Antibody Fv changes against a Dethiosulfovibrionaceae single-strand binding protein

A leucine ends the target chain, and in the starting model it lay between the antibody's heavy and light domains. The target was the single-strand binding protein/primosomal replication protein n from Dethiosulfovibrionaceae, possibly a single domain of it. All structures and binding changes described here were predicted by computation, not observed in experiments.

Target: MERLVNDIYLSGVLHFVKGDTRGENRLGSYFEFSLKREYRDMDGSDRVDYLRMRAFDPEIIRWLEAQEENTPIWVAGELRSSLGSGRIYVLVKKVQVLNQL

Starting Fv: VH: QVQLVQSGAEVKKPGASVKVSCKASGYTDTNSNTSWVRQAPGQGIEWMGWIGSFIDLENYAQKVQGRVTMTTDRSTSTAYMDLRSLRSDDTAVYYCARNKIVPKKGKKKKESKTVWGQGTTVTVSS VL: DVVMTQSPLSLPVTLGQPASISCRSSQSLNSSSNNTRLNWFQQRPGQSPRRLIYKVSNRDSGVPDRFSGSGSGTDFTLKISRVEAEDVGFYYCMQYQDFTATFGGGTKVEIK

Predicted structure:
């Protein structure tokens, strides 16, 4: 049986969400945050996207919780939908800081 | 406790290459970059670049673009900086830096703290 | 490339007195998200660099309260409210706006 393709690669800055950042689903305990992406849109205006992210790997969660708001990061993961709401999030598989000095 | 230990001093002739190593002992932070800077005698700090842990994710300073290759060996927790076609103005102390995650003193929260290597002196003499 | 210009190049200070170091960028470092990527580093004689301040005004853990950073746009300042003997050394600003970095030329702080 062939594997379905679901590979997402994104960069942006880390944005900590308000409220409960922790939750559980059938994959386990997770930490929720946003990837904030600032860009100039086609109409010349400045735009900001906030992409929903969930991390399940305890090592990645520990790393994320040690970072500051707006830390520049690269993310590899998969698109998923929340059971119930159907809202889209990225299941984070890997995180890499882009510049840390 | 994490330490970054760099390889020993090197003396090279113009046109040669040098490969400096930077080994992390202790906790490995696979999500951090290894950054490289250098400092010529009596001069300030110059950024050379950084390399990430995944896929050829790296960025180099324009001044050394084309002459530098940064690599990592995750099995030994070692980063390398290979500088080719050496010139006399490459004479400098070369430093690596990485981050580690530590507890904040008196706090529930953790933090990311930068760790520096001891420096590697590279001398390029004609 | 963004050029970072520091002043003064040398700053002799009497113990217990304040010190102020200026850093100017050739381009504005402001962003729409309050994410100004400007750090300050200390290098004591014979030692590796140490980050003091990140994103203009945030002290790293273990950095004494006497160090503070401020500024916006193209003009940034590192202040030491009361200089101590251990503060002798070089201080550098660094910008990293586009995931590359440039350092200022450095400021030598010394006790007169």
């Amino acid at each position: 049986m062939e594997r379905l393709v679901n590979d997402i690669y994104l960069s942006g800055v880390l944005h900590f969400v308000k409220g409960d950042t922790r939750g559980e689903n059938r994959l386990g305990s997770y930490f929720e945050f946003s990837l904030k992406r600032e860009y100039r849109d086609m109409d010349g205006s400045d735009r900001v996207d906030y992409l929903r992210m969930r991390a399940f790997d305890p090592e990645i969660i520990r790393w994320l919780e040690a970072q500051e708001e707006n830390t520049p990061i690269w993310v590899a993961g998969e698109l998923r939908s929340s059971l119930g709401s159907g809202r889209i999030y990225v299941l984070v598989k890997k995180v890499q800081v882009l510049n840390q000095l | 406790q994490v330490q970054l230990v760099q390889s020993g001093a090197e003396v090279k002739k113009p046109g040669a290459s040098v490969k400096v190593s930077c080994k992390a002992s202790g906790y490995t932070d696979t999500n951090s970059n290894t950054s490289w800077v250098r400092q010529a005698p009596g001069q300030g700090i110059e950024w050379m670049g950084w390399i990430g842990s995944f896929i050829d994710l790296e960025n180099y300073a324009q001044k050394v673009q084309g002459r530098v290759t940064m690599t990592t060996d995750r099995s030994t927790s070692t980063a390398y900086m290979d500088l080719r076609s050496l010139r006399s103005d490459d004479t400098a102390v070369y430093y690596c830096a990485r981050n580690k995650i530590v507890p904040k003193k008196g706090k529930k929260k953790k933090e990311s703290k930068t760790v520096w290597g001891q420096g590697t002196t590279v001398t390029v003499s004609s | 490339d963004v050029v970072m210009t520091q002043s003064p190049l040398s700053l002799p200070v009497t113990l217990g007195q304040p010190a102020s170091i200026s850093c100017r960028s050739s381009q504005s470092l402001n962003s729409s998200s309050n994410n100004t990527r400007l750090n300050w580093f200390q290098q004591r004689p014979g030692q590796s660099p140490r980050r003091l301040i990140y994103k203009v005004s945030n002290r790293d853990s273990g950095v004494p309260d006497r160090f503070s950073g401020s500024g916006s746009g193209t003009d940034f300042t590192l202040k030491i409210s009361r200089v101590e003997a251990e503060d002798v050394g070089f201080y550098y600003c660094m910008q990293y706006q586009d995931f590359t970095a440039t350092f200022g030329g450095g400021t030598k702080v010394e006790i007169k």

Heavy- and light-chain residues carry the prefixes H: and L:, target residues carry none, and numbering is sequential along each chain. Initially, the heavy-chain loops met Trp63, Trp74 and the strand from Lys94 to Val97, while the light chain reached Glu38, Asn70 and the tail ending in Leu101. Each trial modified the running best and was compared with it.

Trial 1. H:Ser32Gly, in CDR-H1, was computed to be neutral. Glycine kept the backbone hydrogen bond to Gln96, which needs no side chain, although H:Lys110 lost contact with Ala66. The starting design remained the running best.

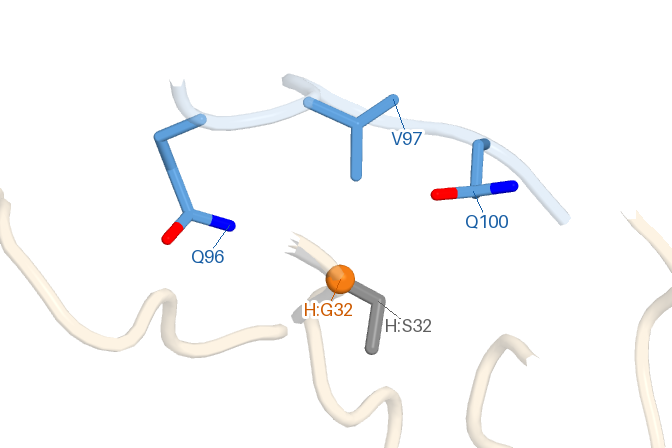
H:Ser32Gly near Gln96, Val97 and Gln100, with the old side chain in gray, the new in orange and target residues in blue. The close-ups each come from a single predicted structure, whose polar contacts are dashed; some don't hold up in repeat predictions, and the text doesn't count them.

Trial 2. The CDR-L1 change L:Ser33Ala was also computed to be neutral and was not kept. Serine's backbone hydrogen bond to Glu38 gave way to a faint contact with Lys36, and H:Lys110 again left Ala66. Neither lost contact seemed essential.

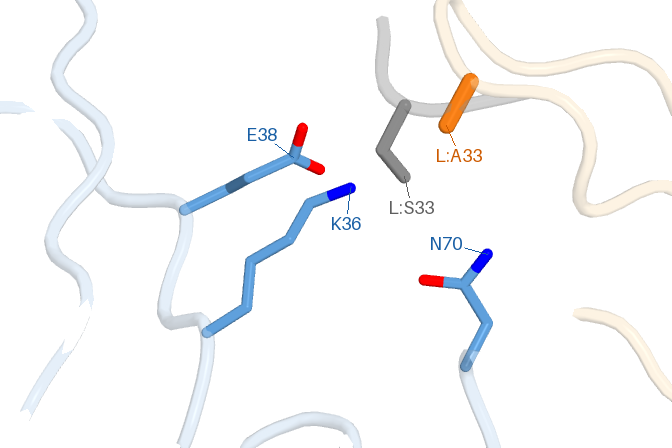
L:Ser33Ala with Lys36, Glu38 and Asn70.

Trial 3. H:Gly52Arg, in CDR-H2, was computed to be unfavorable. Glycine had only grazed Gln96, and the variant could not be positioned reliably. A long, charged side chain may not have fitted so near the target strand.

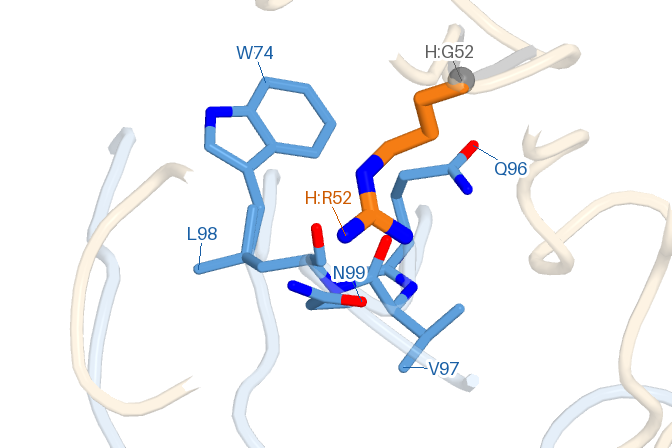
H:Gly52Arg overlaid on the earlier pose, with Trp74 and Gln96 through Asn99.

Trial 4. Together, L:Tyr96Ser and L:Phe99Ile in CDR-L3 were computed to be unfavorable. The tyrosine had rested against Asn99, and the phenylalanine against Pro72 and Leu98. No dependable pose emerged. Removing both rings plausibly weakened the packing around the tail, but their effects could not be separated.

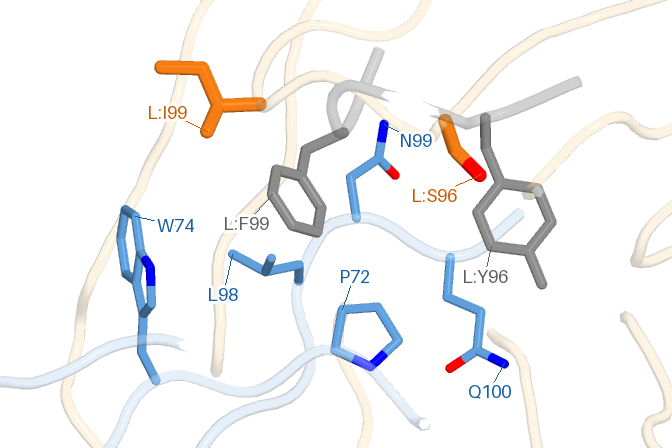
L:Tyr96Ser and L:Phe99Ile with Pro72, Leu98 and Asn99.

Trial 5. H:Gly52Phe was computed to be unfavorable. As with arginine, replacing the glycine beside Gln96 left the pose uncertain. The similar result for charged and aromatic side chains suggested limited space, or a backbone shape that needed glycine.

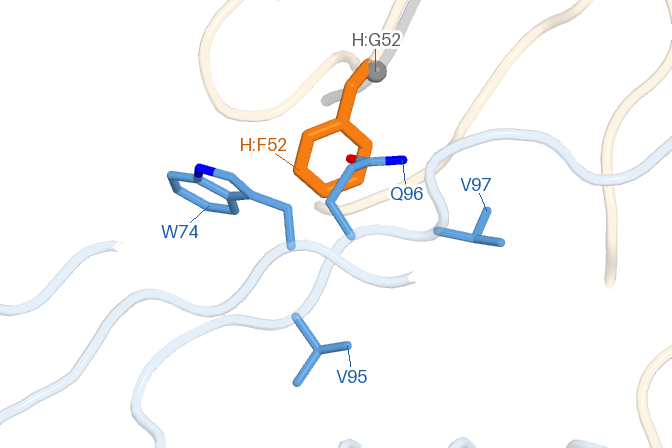
H:Gly52Phe overlaid on the earlier pose, with Trp74 and Val95 through Val97.

Trial 6. H:Ser53Asn, in CDR-H2, was computed to be favorable and became the running best. Serine's backbone hydrogen bond to Gln96 faded to a marginal contact, so local contacts did not explain the gain. Elsewhere, H:Ile55 reached Lys94 and the L:Phe99 backbone bonded to Asn99, while H:Lys110 left Ala66 and L:Tyr96 left Asn99.

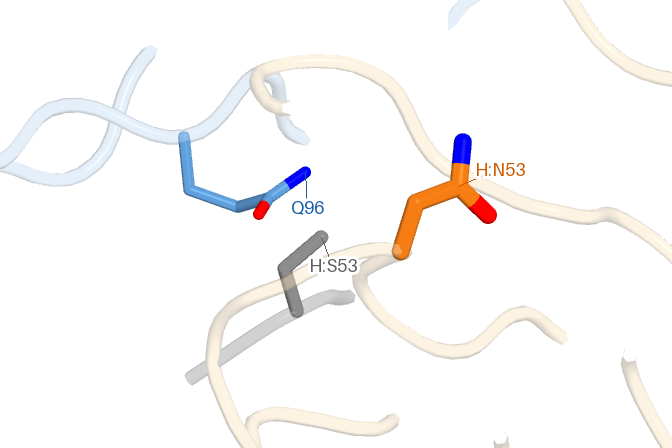
H:Ser53Asn beside Gln96.

Trial 7. Combining H:Asn33Val in CDR-H1 with L:Ser31Leu in CDR-L1 was computed to be neutral, and neither was retained. Valine exchanged a hydrogen bond to the Val97 backbone for packing against Gln96 and Val97, possibly an even trade. The serine had scarcely reached Glu38, and leucine found no consistent partner.

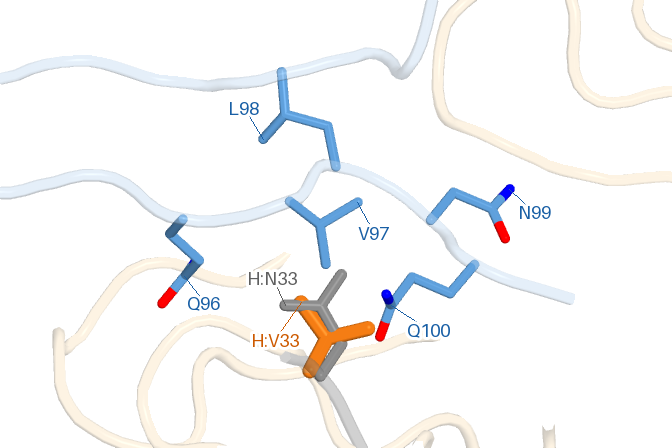
H:Asn33Val with Gln96 through Gln100.

Trial 8. For H:Asn31Asp, in CDR-H1, the effect was computed to be strongly unfavorable. Asparagine had packed against Trp63 and Val95, bonded its side chain to the Val95 backbone, and bonded its own backbone to Gln96 and Val97. The variant had no reliable pose. Aspartate is similar in size, but probably could not donate the hydrogen bond and brought charge into a nonpolar setting.

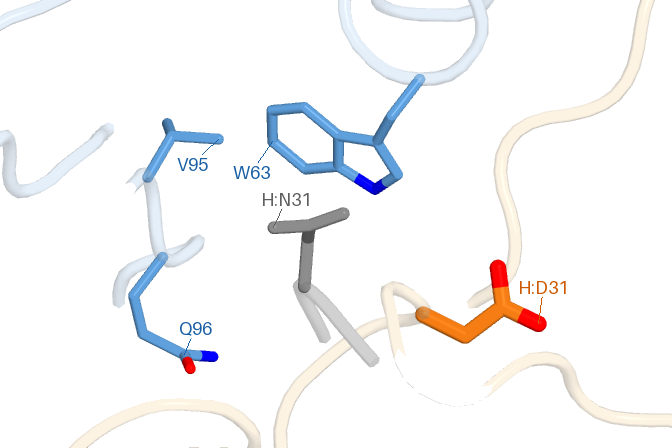
H:Asn31Asp overlaid on the earlier pose, with Trp63, Val95 and Gln96.

Trial 9. L:Ser31Phe with L:Phe99Ile was computed to be unfavorable. The new phenylalanine lay against Glu38, but isoleucine lost the packing on Pro72 and Leu98 and kept only a trace of contact with Asn99. Heavy-chain contacts also shifted. Both unfavorable pairs containing L:Phe99Ile hinted that a ring mattered there, though this change was never tested alone.

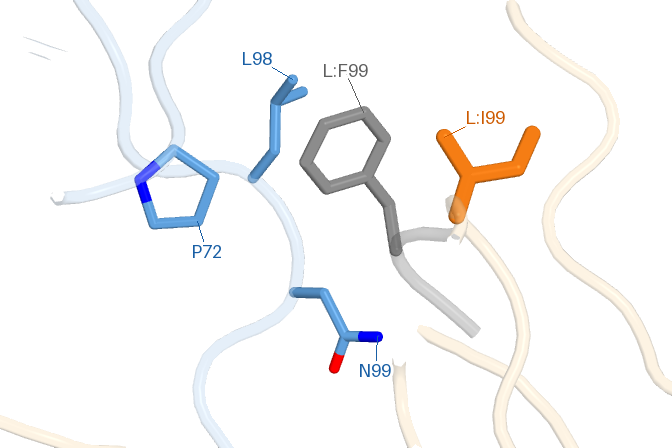
L:Phe99Ile with Pro72, Leu98 and Asn99.

Trial 10. In CDR-L1, L:Ser32Arg was computed to be unfavorable. Serine had hydrogen-bonded to Glu38 through both backbone and side chain, whereas arginine merely brushed Glu38, Tyr39 and Asp46. No salt bridge formed, suggesting that short reach suited this position better than complementary charge.

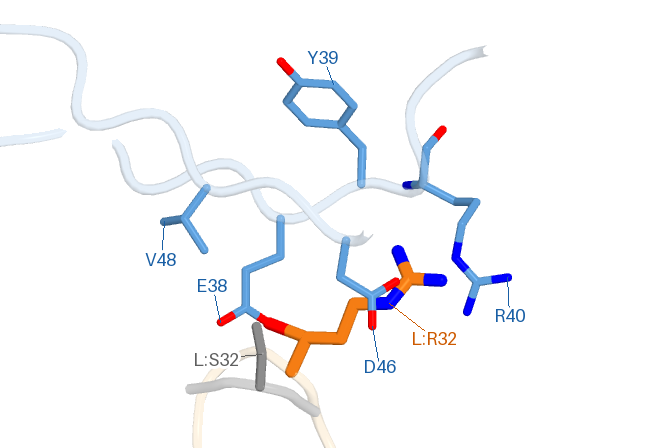
L:Ser32Arg with Glu38, Tyr39 and Asp46.

Trial 11. The pair H:Asn31Arg and H:Leu57Met was computed to be unfavorable. Methionine in CDR-H2 packed on Trp74 as leucine had. Arginine gained a salt bridge to Glu59 but lost the hydrogen bonds to Val95 and Gln96, and H:Asn33 lost its bond to Val97. Like the aspartate result, this suggested that a short, neutral amide fitted best, although methionine may have contributed.

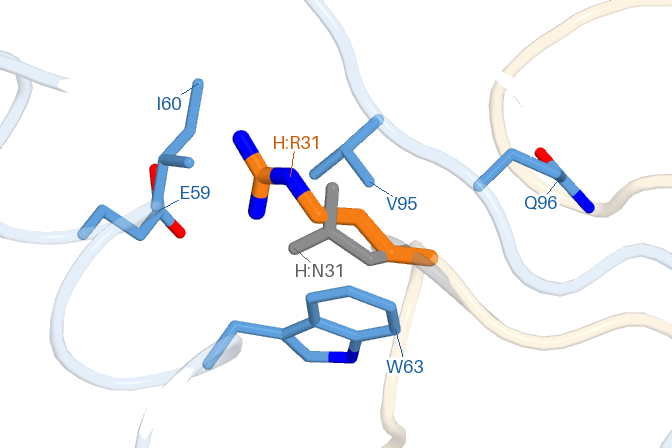
H:Asn31Arg with Glu59, Trp63, Val95 and Gln96.

Trial 12. L:Asn35Thr in CDR-L1, combined with L:Phe99Tyr, was computed to be favorable, and both entered the running best. Threonine added a hydrogen bond to the existing packing on Asn70. Tyrosine kept a ring against Leu98 but gave up Pro72 and the backbone bond to Asn99. Heavy-chain contacts with Trp74 and Gln96 also rearranged, and neither change could be credited alone.

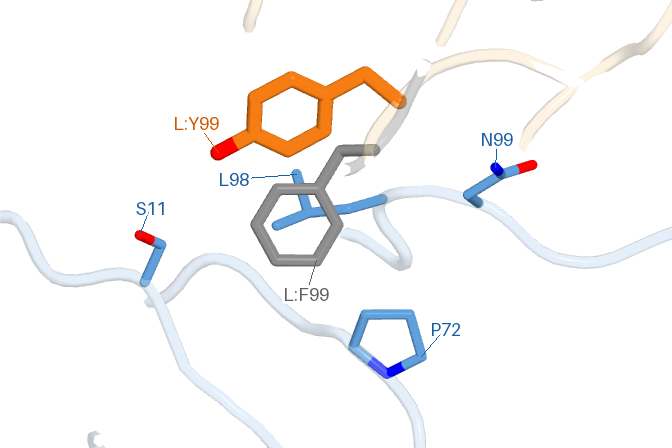
L:Phe99Tyr with Ser11, Pro72, Leu98 and Asn99.

Trial 13. H:Asn99Asp in CDR-H3, together with L:Ser33Arg, was computed to be strongly unfavorable. The asparagine had lightly contacted Gln100, and the serine backbone had bonded to Glu38 and Asn70. The variant's placement was uncertain. Negative charge near the target's C-terminus or added bulk in CDR-L1 could have been responsible.

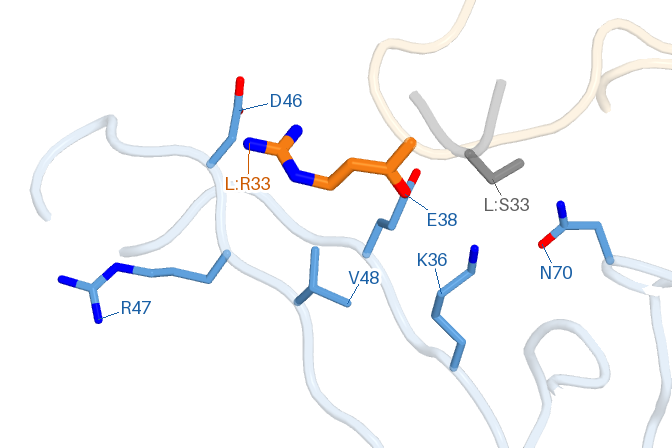
L:Ser33Arg with Lys36, Glu38, Asp46 and Asn70.

Trial 14. L:Tyr99Trp was computed to be unfavorable. Both rings packed on Leu98, so the direct contact offered no explanation. H:Asp29 lost its packing on Trp63, and H:Leu57 replaced H:Phe54 against Trp74, perhaps because the larger ring shifted the interface.

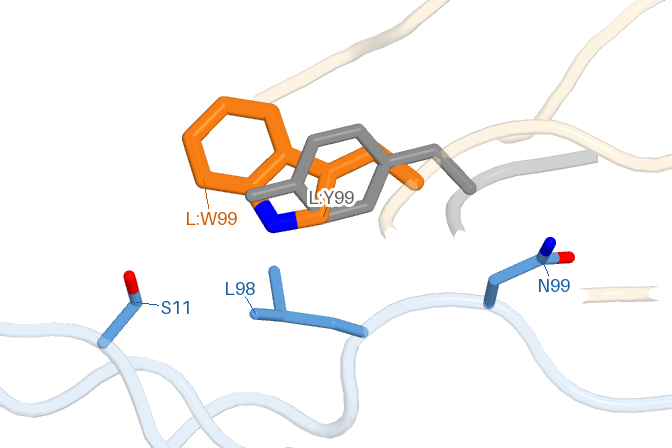
L:Tyr99Trp with Ser11, Leu98 and Asn99.

Trial 15. L:Tyr96Lys was computed to be favorable and was adopted. Tyrosine had packed on Asn99 and Gln100. Lysine packed on Asn99 and Leu101 and hydrogen-bonded to the Leu101 backbone, where its positive charge plausibly complemented the terminal carboxylate. The H:Asn33 backbone also gained a bond to Gln100, while that of L:Ser33 lost its bond to Asn70.

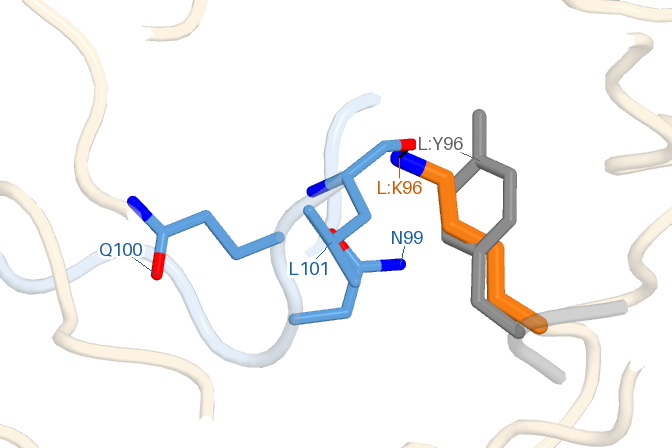
L:Tyr96Lys with Asn99, Gln100 and Leu101.

The overall best design carried H:Ser53Asn, L:Asn35Thr, L:Tyr96Lys and L:Phe99Tyr. It was computed to be far more favorable than the start, with moderate confidence in the predicted interface.

Final Fv: VH: QVQLVQSGAEVKKPGASVKVSCKASGYTDTNSNTSWVRQAPGQGIEWMGWIGNFIDLENYAQKVQGRVTMTTDRSTSTAYMDLRSLRSDDTAVYYCARNKIVPKKGKKKKESKTVWGQGTTVTVSS VL: DVVMTQSPLSLPVTLGQPASISCRSSQSLNSSSNTTRLNWFQQRPGQSPRRLIYKVSNRDSGVPDRFSGSGSGTDFTLKISRVEAEDVGFYYCMQKQDYTATFGGGTKVEIK

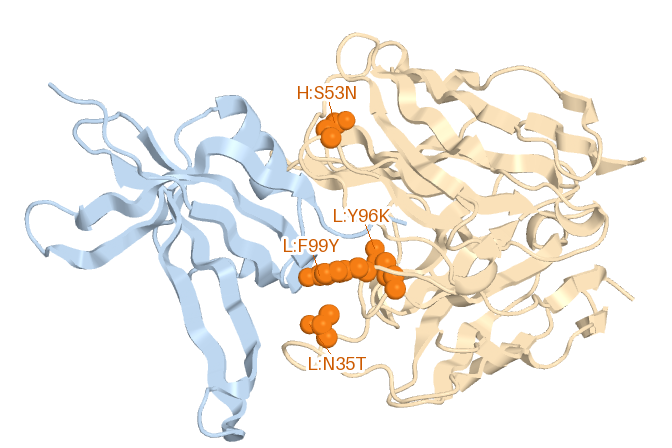
The final complex, with the target in pale blue, the binder in pale orange and the changed side chains as orange spheres.

The predictions favored a binder that followed the target's last strand and enclosed its tail. Along Val95 to Val97, they favored a neutral amide at H:Asn31, no added bulk at H:Gly52 and asparagine at H:Asn53, with H:Phe54 and H:Ile55 covering Trp74. At the tail, H:Trp116, L:Phe41 and L:Met94 supplied nonpolar packing for Leu101, and the long, positive L:Lys96 reached its backbone. Leu98 appeared best served by H:Trp50 and a single ring such as L:Tyr99. Small polar side chains at L:Ser32 and L:Thr35 seemed to suit Glu38 and Asn70. The predictions argued against charge at H:Asn31, arginine at L:Ser32 and tryptophan at L:Tyr99 and, less certainly, against L:Phe99Ile and the pairing of H:Asn99Asp with L:Ser33Arg.